The target was 50S ribosomal protein L5 from the Asgard group: MSMTKDDYQKDWEEHPMRKPMVAALILHSNVGQSGEELQKVKKIIESIADRECIETRAKKTHREFGVRKDEPIGVLVTIRDEERINELLPKLFDVKDFKVSERAFDNEGNFGFGITEHIEIPGTKYDPNLGVTGLDVMLKLERPGFRVKKRFRRARKIPKKHRLSQEEAIAFAELELGITVESW

The starting design was a 90-residue minibinder: MKIAIGALRFAERRLEELERIKDKKRARKLIKKIKRLLRRIQRLIDNLEKRASKDDKRKKKRIKELKKTLKRLTRRLDRAERELEEAEKQ

Here is the predicted structure of the unmutated complex.
């Protein structure tokens, strides 16, 4: 029933358009408050990504935490440039010794991990003025879309996005990204 | 191909860091991480080589260059490890 890593590798060699790719690398930090602390975290994440970040906003008012609806409480950056992803990803994996839990993979083939303190990332420096923050790293894996055009352009709808199965995403991550996926 | 290039560049920077470390425990820990990184790069290169078309001379040349770089970094790591072992005997 299930395919091995060798089976996936052969499938990708025979059908290159079925081989998954890293479509996006996402860095996110949930600060939980606006103001100076959010701006400090924003500077940290922008320095790591070498990209401008956006602020994420609260969806509901949480009076017990002093947070109002639509208040900026987090920082997010999405990196889609292949060259930058491949430059940054080894550094991020190194924090986890290139090991990721099988449970970190979702049913759509995406996966992620958390970094408790950003200074764990090789090449970052502690800046007392900015402090330290944690962040989540998320990878979106997709395969290039491919349609059989002979059905006319009415777009007999094959789902527009193909999410990978968990099993294939794990095989891709081990074979092409060089990580070890563990059962924990 | 590009993830392997990125990983090799990262490995070289980690080796540069290792060569500046004075703390023997931190150096030993970093050596272990670099060994794992180089083994993973070797596997990435092996996978690229398996898939290289017989007729794709440009890709085969690029893979050969990656192998040369990996070998150089491996020798550099071996040298650093021997120096650490000698320092630990003092």
């Amino acid at each position: 029933m299930s395919m091995t890593k060798d089976d996936y590798q052969k499938d990708w060699e025979e059908h290159p358009m079925r081989k998954p790719m890293v479509a996006a690398l996402i860095l996110h930090s949930n600060v939980g408050q606006s103001g100076e602390e959010l701006q400090k975290v924003k500077k940290i994440i922008e320095s790591i990504a070498d990209r401008e970040c956006i602020e994420t906003r609260a969806k509901k008012t949480h009076r017990e935490f002093g947070v109002r609806k639509d208040e900026p409480i987090g920082v997010l950056v999405t990196i889609r440039d292949e060259e930058r992803i491949n430059e940054l990803l080894p550094k991020l994996f190194d924090v986890k010794d290139f090991k990721v839990s099988e449970r970190a993979f979702d049913n759509e083939g995406n996966f992620g991990f958390g970094i408790t303190e950003h200074i764990e990332i090789p090449g970052t420096k502690y800046d007392p003025n900015l402090g330290v923050t944690g962040l989540d790293v998320m990878l979106k894996l997709e395969r290039p879309g491919f349609r059989v055009k002979k059905r006319f352009r009415r777009a007999r709808k094959i789902p527009k996005k193909h999410r990978l199965s968990q099993e294939e995403a794990i095989a891709f991550a081990e074979l092409e990204l060089g990580i070890t996926v563990e059962s924990w | 191909m590009k993830i392997a290039i990125g990983a090799l560049r990262f490995a070289e920077r980690r080796l540069e860091e290792l060569e500046r470390i004075k703390d023997k425990k931190r150096a030993r820990k970093l050596i272990k991480k670099i060994k794992r990184l180089l083994r993973r790069i070797q596997r990435l290169i092996d996978n690229l080589e398996k898939r290289a078309s017989k007729d794709d001379k440009r890709k085969k040349k690029r893979i050969k260059e990656l192998k040369k770089t990996l070998k150089r970094l491996t020798r550099r790591l071996d040298r650093a490890e021997r120096e650490l072992e000698e320092a630990e005997k003092q």

The site combined nonpolar target residues (Pro90, Phe98, Pro122, Leu177) with acidic ones (Glu82, Asp94, Asp97, Glu176) and the basic Lys19 and Lys91. The binder's first helix ran across Pro90 toward Pro122, and its second ran from Asp97 and Phe98 to Glu176. All structures and changes in binding described here were computed, and none was measured.

## Variant 1: position 37

The first variant put phenylalanine in place of the binder's Leu37, which rested against target Phe98. Predicted affinity fell, and the starting design remained the current lead. The ring kept Phe98 and also reached target Pro90, so the contacts alone did not explain the loss.

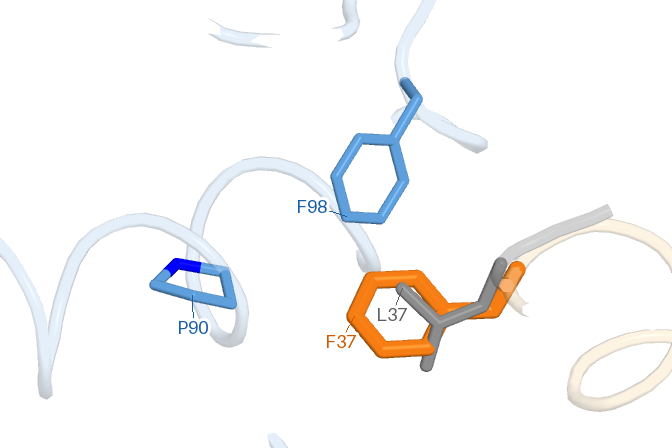
Phenylalanine (orange) in place of Leu37 (gray), with target Pro90 and Phe98 (blue). In every panel, a dashed line is a polar contact in that particular model; the text counts only contacts that most of the models share.

## Variant 2: position 33

Glutamate went in place of Lys33, which formed a salt bridge with target Asp97. The variant ranked far lower. It could not be placed reliably on the target, probably because an attraction had become a repulsion between acidic side chains.

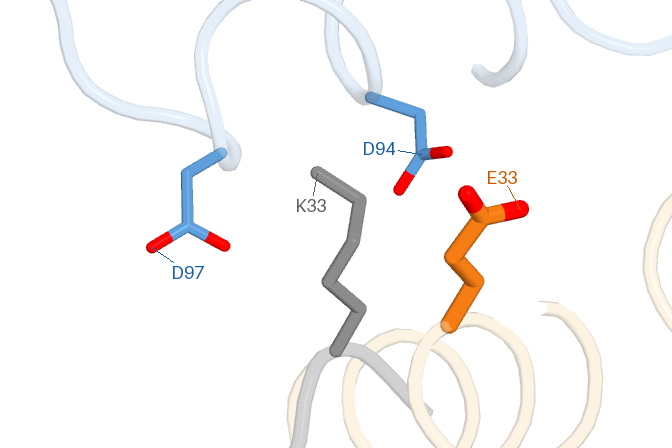
Glutamate in place of Lys33, with target Asp94 and Asp97.

## Variant 3: position 14

The binder's Arg14 paired with target Asp94 and lay against Pro122. With glutamate in its place, predicted affinity was lower. The new side chain only grazed Pro122, and trading the salt bridge for a negative charge near Asp94 was the likely cost.

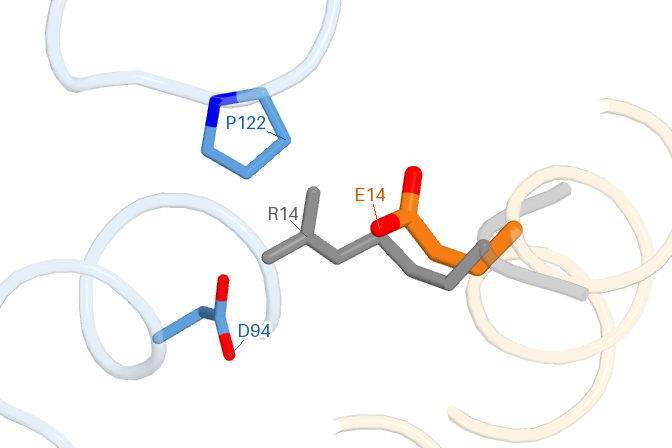
Glutamate in place of Arg14, with target Asp94 and Pro122.

## Variant 4: positions 2 and 6

This variant combined glutamate in place of Lys2 with arginine in place of Gly6. The lysine had touched target Asn86 and formed a salt bridge with Glu82, while the glycine had brushed Asn86 and Pro90. The pair came out far behind in the prediction, with no dependable binding geometry. Repulsion from Glu82, crowding at position 6, or both could have been responsible.

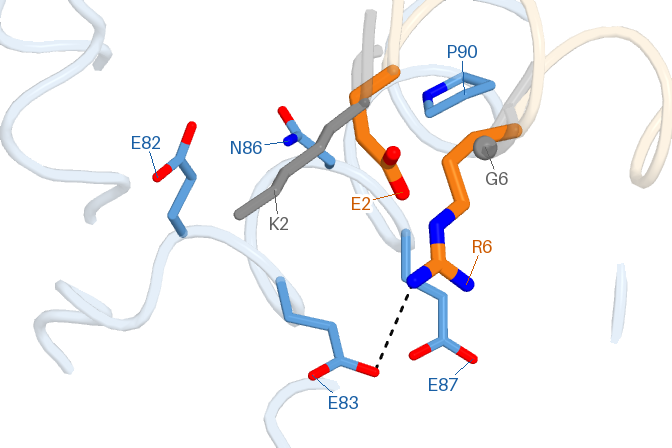
Arginine in place of Gly6 and glutamate in place of Lys2, with target Glu82, Glu83, Asn86, Glu87 and Pro90.

## Variant 5: positions 14 and 51

Asparagine went in place of Arg14, the partner of target Asp94, and tyrosine in place of Arg51, which paired with target Glu176 but sat near the like-charged Lys19. Predicted affinity fell sharply, and the binder's placement became uncertain. Removing both salt bridges was a plausible cause, though the mutations' effects could not be separated.

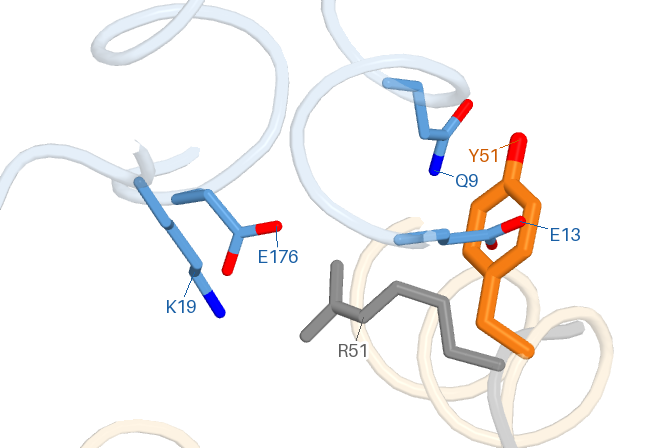
Tyrosine in place of Arg51, laid onto the earlier design's pose, with target Gln9, Glu13, Lys19 and Glu176.

## Variant 6: positions 6 and 14

Alanine stood in place of both Gly6, which skimmed target Asn86 and Pro90, and Arg14, which engaged Asp94 and Pro122. This design ranked far lower and yielded no trustworthy model of the complex. Loss of the Asp94 pairing would fit the earlier mutations of Arg14, but even a methyl group at position 6 might have contributed.

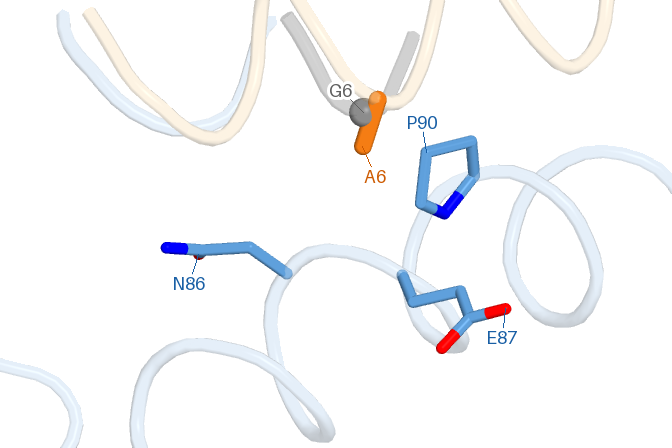
Alanine in place of Gly6, with target Asn86, Glu87 and Pro90.

## Variant 7: positions 7 and 36

Leucine in place of Ala7, which sat on target Pro90, accompanied tyrosine in place of Arg36, which formed a salt bridge with target Asp97. Predicted affinity was essentially unchanged, and neither mutation was kept.

Leu7 reached Phe98 as well as Pro90, whereas Tyr36 hardly met Asp97. The binder's Ile3 shifted from target Leu89 and Pro90 to Leu177, and its Arg40 lost a hydrogen bond to the Asp97 backbone. Gains and losses may have cancelled.

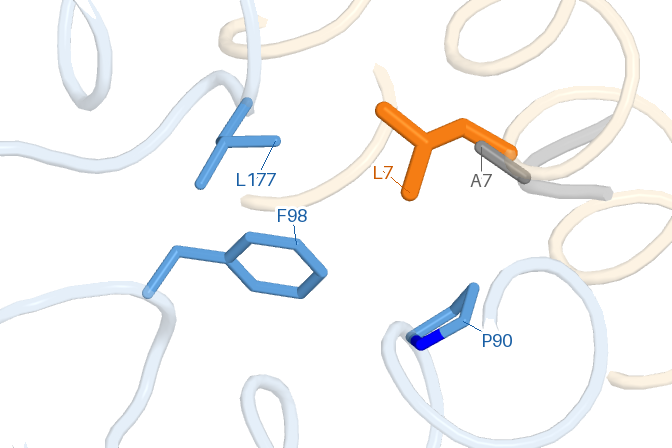
Leucine in place of Ala7, with target Pro90, Phe98 and Leu177.

## Variant 8: positions 10 and 33

The mutations were glutamate in place of Phe10, whose ring lay against target Pro90, Lys91, Asp94 and Pro122, and asparagine in place of Lys33, the partner of target Asp97. Predicted affinity was far lower, and no convincing pose emerged. A carboxylate probably suited the prolines and Asp94 poorly, although the missing lysine could also have mattered.

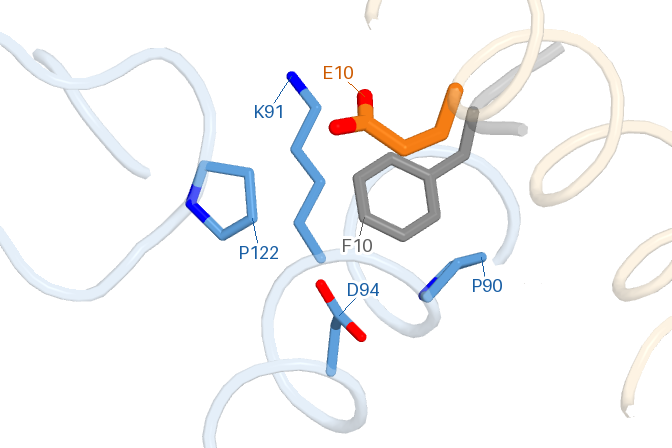
Glutamate in place of Phe10, with target Pro90, Lys91, Asp94 and Pro122.

## Variant 9: positions 3 and 13

Leucine went in place of Ile3, which touched target Asn86, Leu89 and Pro90, and methionine in place of Arg13, which sat near the positive charge of target Lys91. Predicted affinity rose, and this variant became the current lead.

Leu3 kept Asn86 and Pro90 but exchanged Leu89 for Leu177, and Met13 settled against target Pro122. Relief of charge repulsion, a better fit at position 3, or both may have helped.

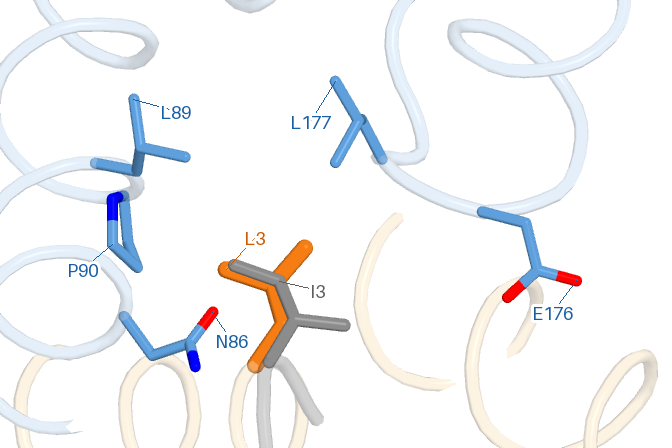
Leucine in place of Ile3, with target Asn86, Leu89, Pro90, Glu176 and Leu177.

## Variant 10: position 47

Arginine was tried in place of Asn47, which hydrogen-bonded to the backbone of target Leu175. It ranked about level with the current lead and was not carried forward. The arginine preserved that bond and added packing against Leu175, perhaps offset by the binder's Leu44 losing touch with target Leu177.

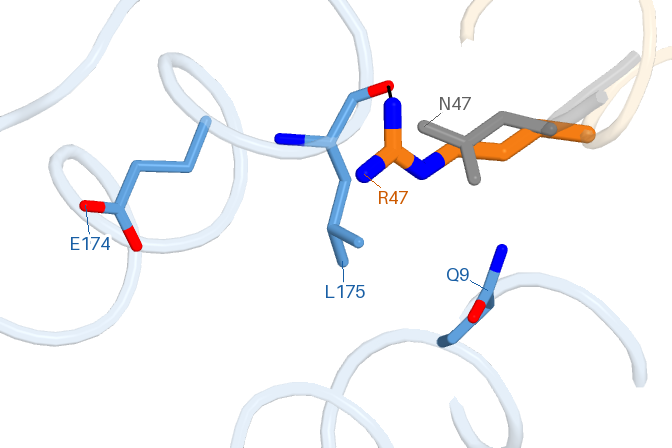
Arginine in place of Asn47, with target Gln9, Glu174 and Leu175.

## Variant 11: positions 10 and 51

This variant had methionine in place of Phe10, the ring against target Pro90, Lys91, Asp94 and Pro122, and leucine in place of Arg51, the partner of target Glu176. In the prediction it came out far behind the current lead.

Met10 retained the ring's neighbours and added target Phe98, while Leu51 met target Glu13 and made no salt bridge. The binder's Asn47 and Lys50 gained hydrogen bonds to target Gln9, and its Lys2 lost packing against Glu82. The new contacts apparently could not compensate for losing a rigid aromatic ring, a polar partner for Glu176, or both.

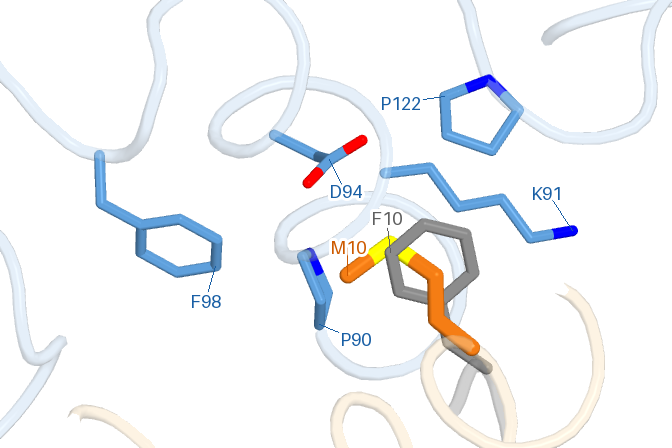
Methionine in place of Phe10, with target Pro90, Lys91, Asp94, Phe98 and Pro122.

## Variant 12: position 43

Tyrosine went in place of Arg43, which made only glancing contact with target Gly178 and Thr180. The variant ranked higher and became the current lead. The ring lay against target Glu174 and Gly178, with a hydrogen bond to the Glu174 backbone. Glycine leaves the backbone exposed, which probably offered a good surface for a flat ring.

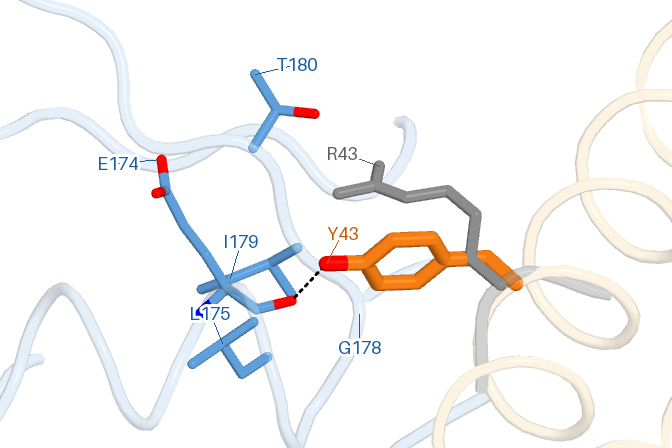
Tyrosine in place of Arg43, with target Glu174, Leu175, Gly178, Ile179 and Thr180.

## Variant 13: positions 36 and 43

Glutamate in place of Arg36, a salt-bridge partner of target Asp97, came with phenylalanine in place of Tyr43, which engaged target Glu174 and Gly178. Predicted affinity was higher, and both mutations entered the current lead.

Phe43 gave up the hydrogen bond but touched Leu175 as well as Glu174 and Gly178, suggesting that the ring mattered more than the hydroxyl. Glu36 scarcely reached target Asp97 and Phe98, so the salt bridge from position 36 seemed dispensable, as in variant 7. Neither mutation could be credited alone.

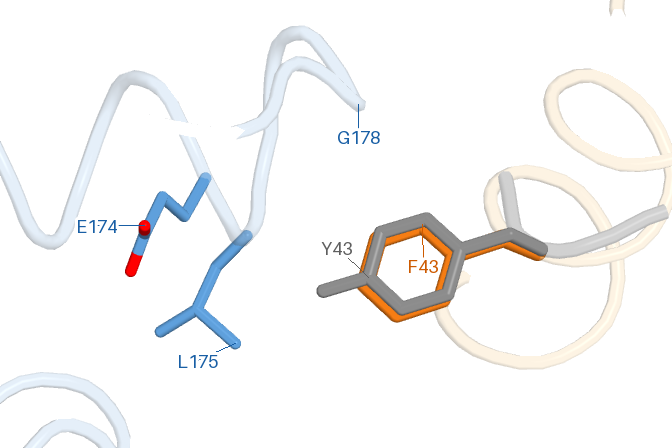
Phenylalanine in place of Tyr43, with target Glu174, Leu175 and Gly178.

## Variant 14: position 13

Glutamine stood in place of Met13, which leaned on target Pro122. Predicted affinity held about steady, and methionine stayed. Gln13 lost that packing and only brushed target Lys91, implying that any benefit at this position in variant 9 came more from removing arginine than from touching Pro122.

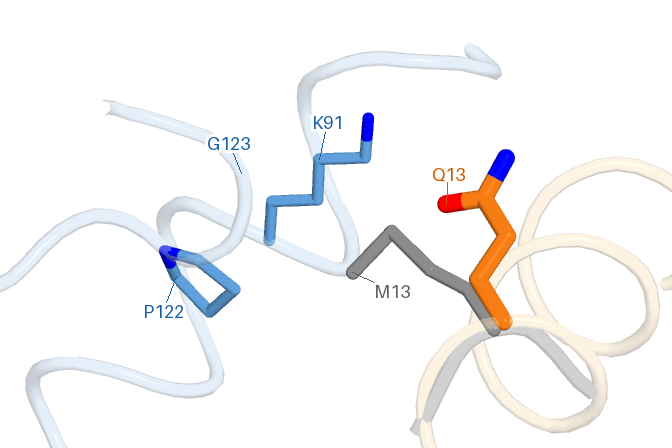
Glutamine in place of Met13, with target Lys91, Pro122 and Gly123.

## Variant 15: positions 33 and 51

Arginine went in place of Lys33, which by now paired with target Asp94 and Asp97 and bonded to the Asp94 backbone. Glutamine went in place of Arg51, which touched target Gln9 and paired with Glu176 near Lys19. The variant ranked about the same, leaving the current lead unchanged.

Arg33 kept only the Asp94 salt bridge. Gln51 hydrogen-bonded to Lys19 and Glu176, and the binder's Asn47 also gained a bond to Glu176. Those bonds and less repulsion from Lys19 may have balanced the lost pairings.

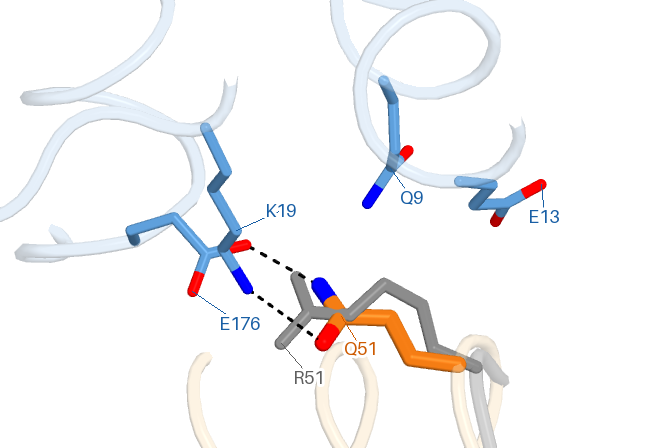
Glutamine in place of Arg51, with target Gln9, Glu13, Lys19 and Glu176.

## What the predictions favored

The best design was variant 13: MKLAIGALRFAEMRLEELERIKDKKRARKLIKKIKELLRRIQFLIDNLEKRASKDDKRKKKRIKELKKTLKRLTRRLDRAERELEEAEKQ

It carried leucine in place of Ile3, methionine in place of Arg13, glutamate in place of Arg36 and phenylalanine in place of Arg43. Its predicted affinity was far higher than the starting design's, and its interface was modelled with confidence.

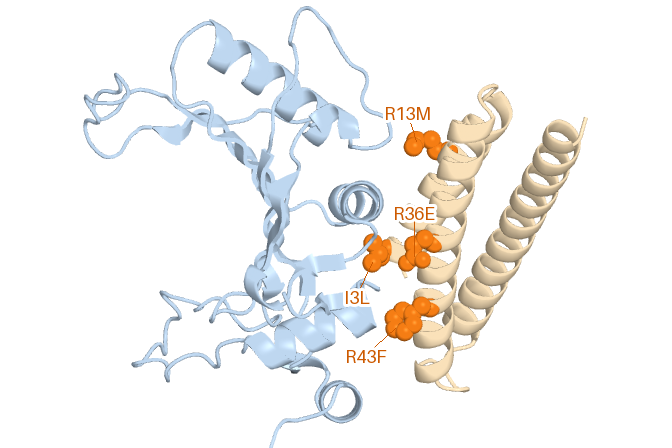
The final complex, with the target pale blue, the binder pale orange and side chains that differ from the start as orange spheres.

The predictions favored an aromatic ring at binder position 43, against target Glu174 and Gly178, and leucine over phenylalanine at 37, against target Phe98. Phenylalanine at 10 and leucine at 3 suited the surface around target Pro90, though neither position was changed alone.

They also favored positive side chains at binder positions 14 and 33, facing target Asp94 and Asp97, and probably a polar partner for target Glu176 at 51. Positions 36 and 47 were more permissive, and either neutral residue tried at 13 served. The clearest thing to avoid was negative charge at 14 or 33. Glutamate at 2 or 10, methionine at 10, alanine or arginine at 6, and leucine or tyrosine at 51 were also suspect, having appeared only in paired mutations that ranked far lower.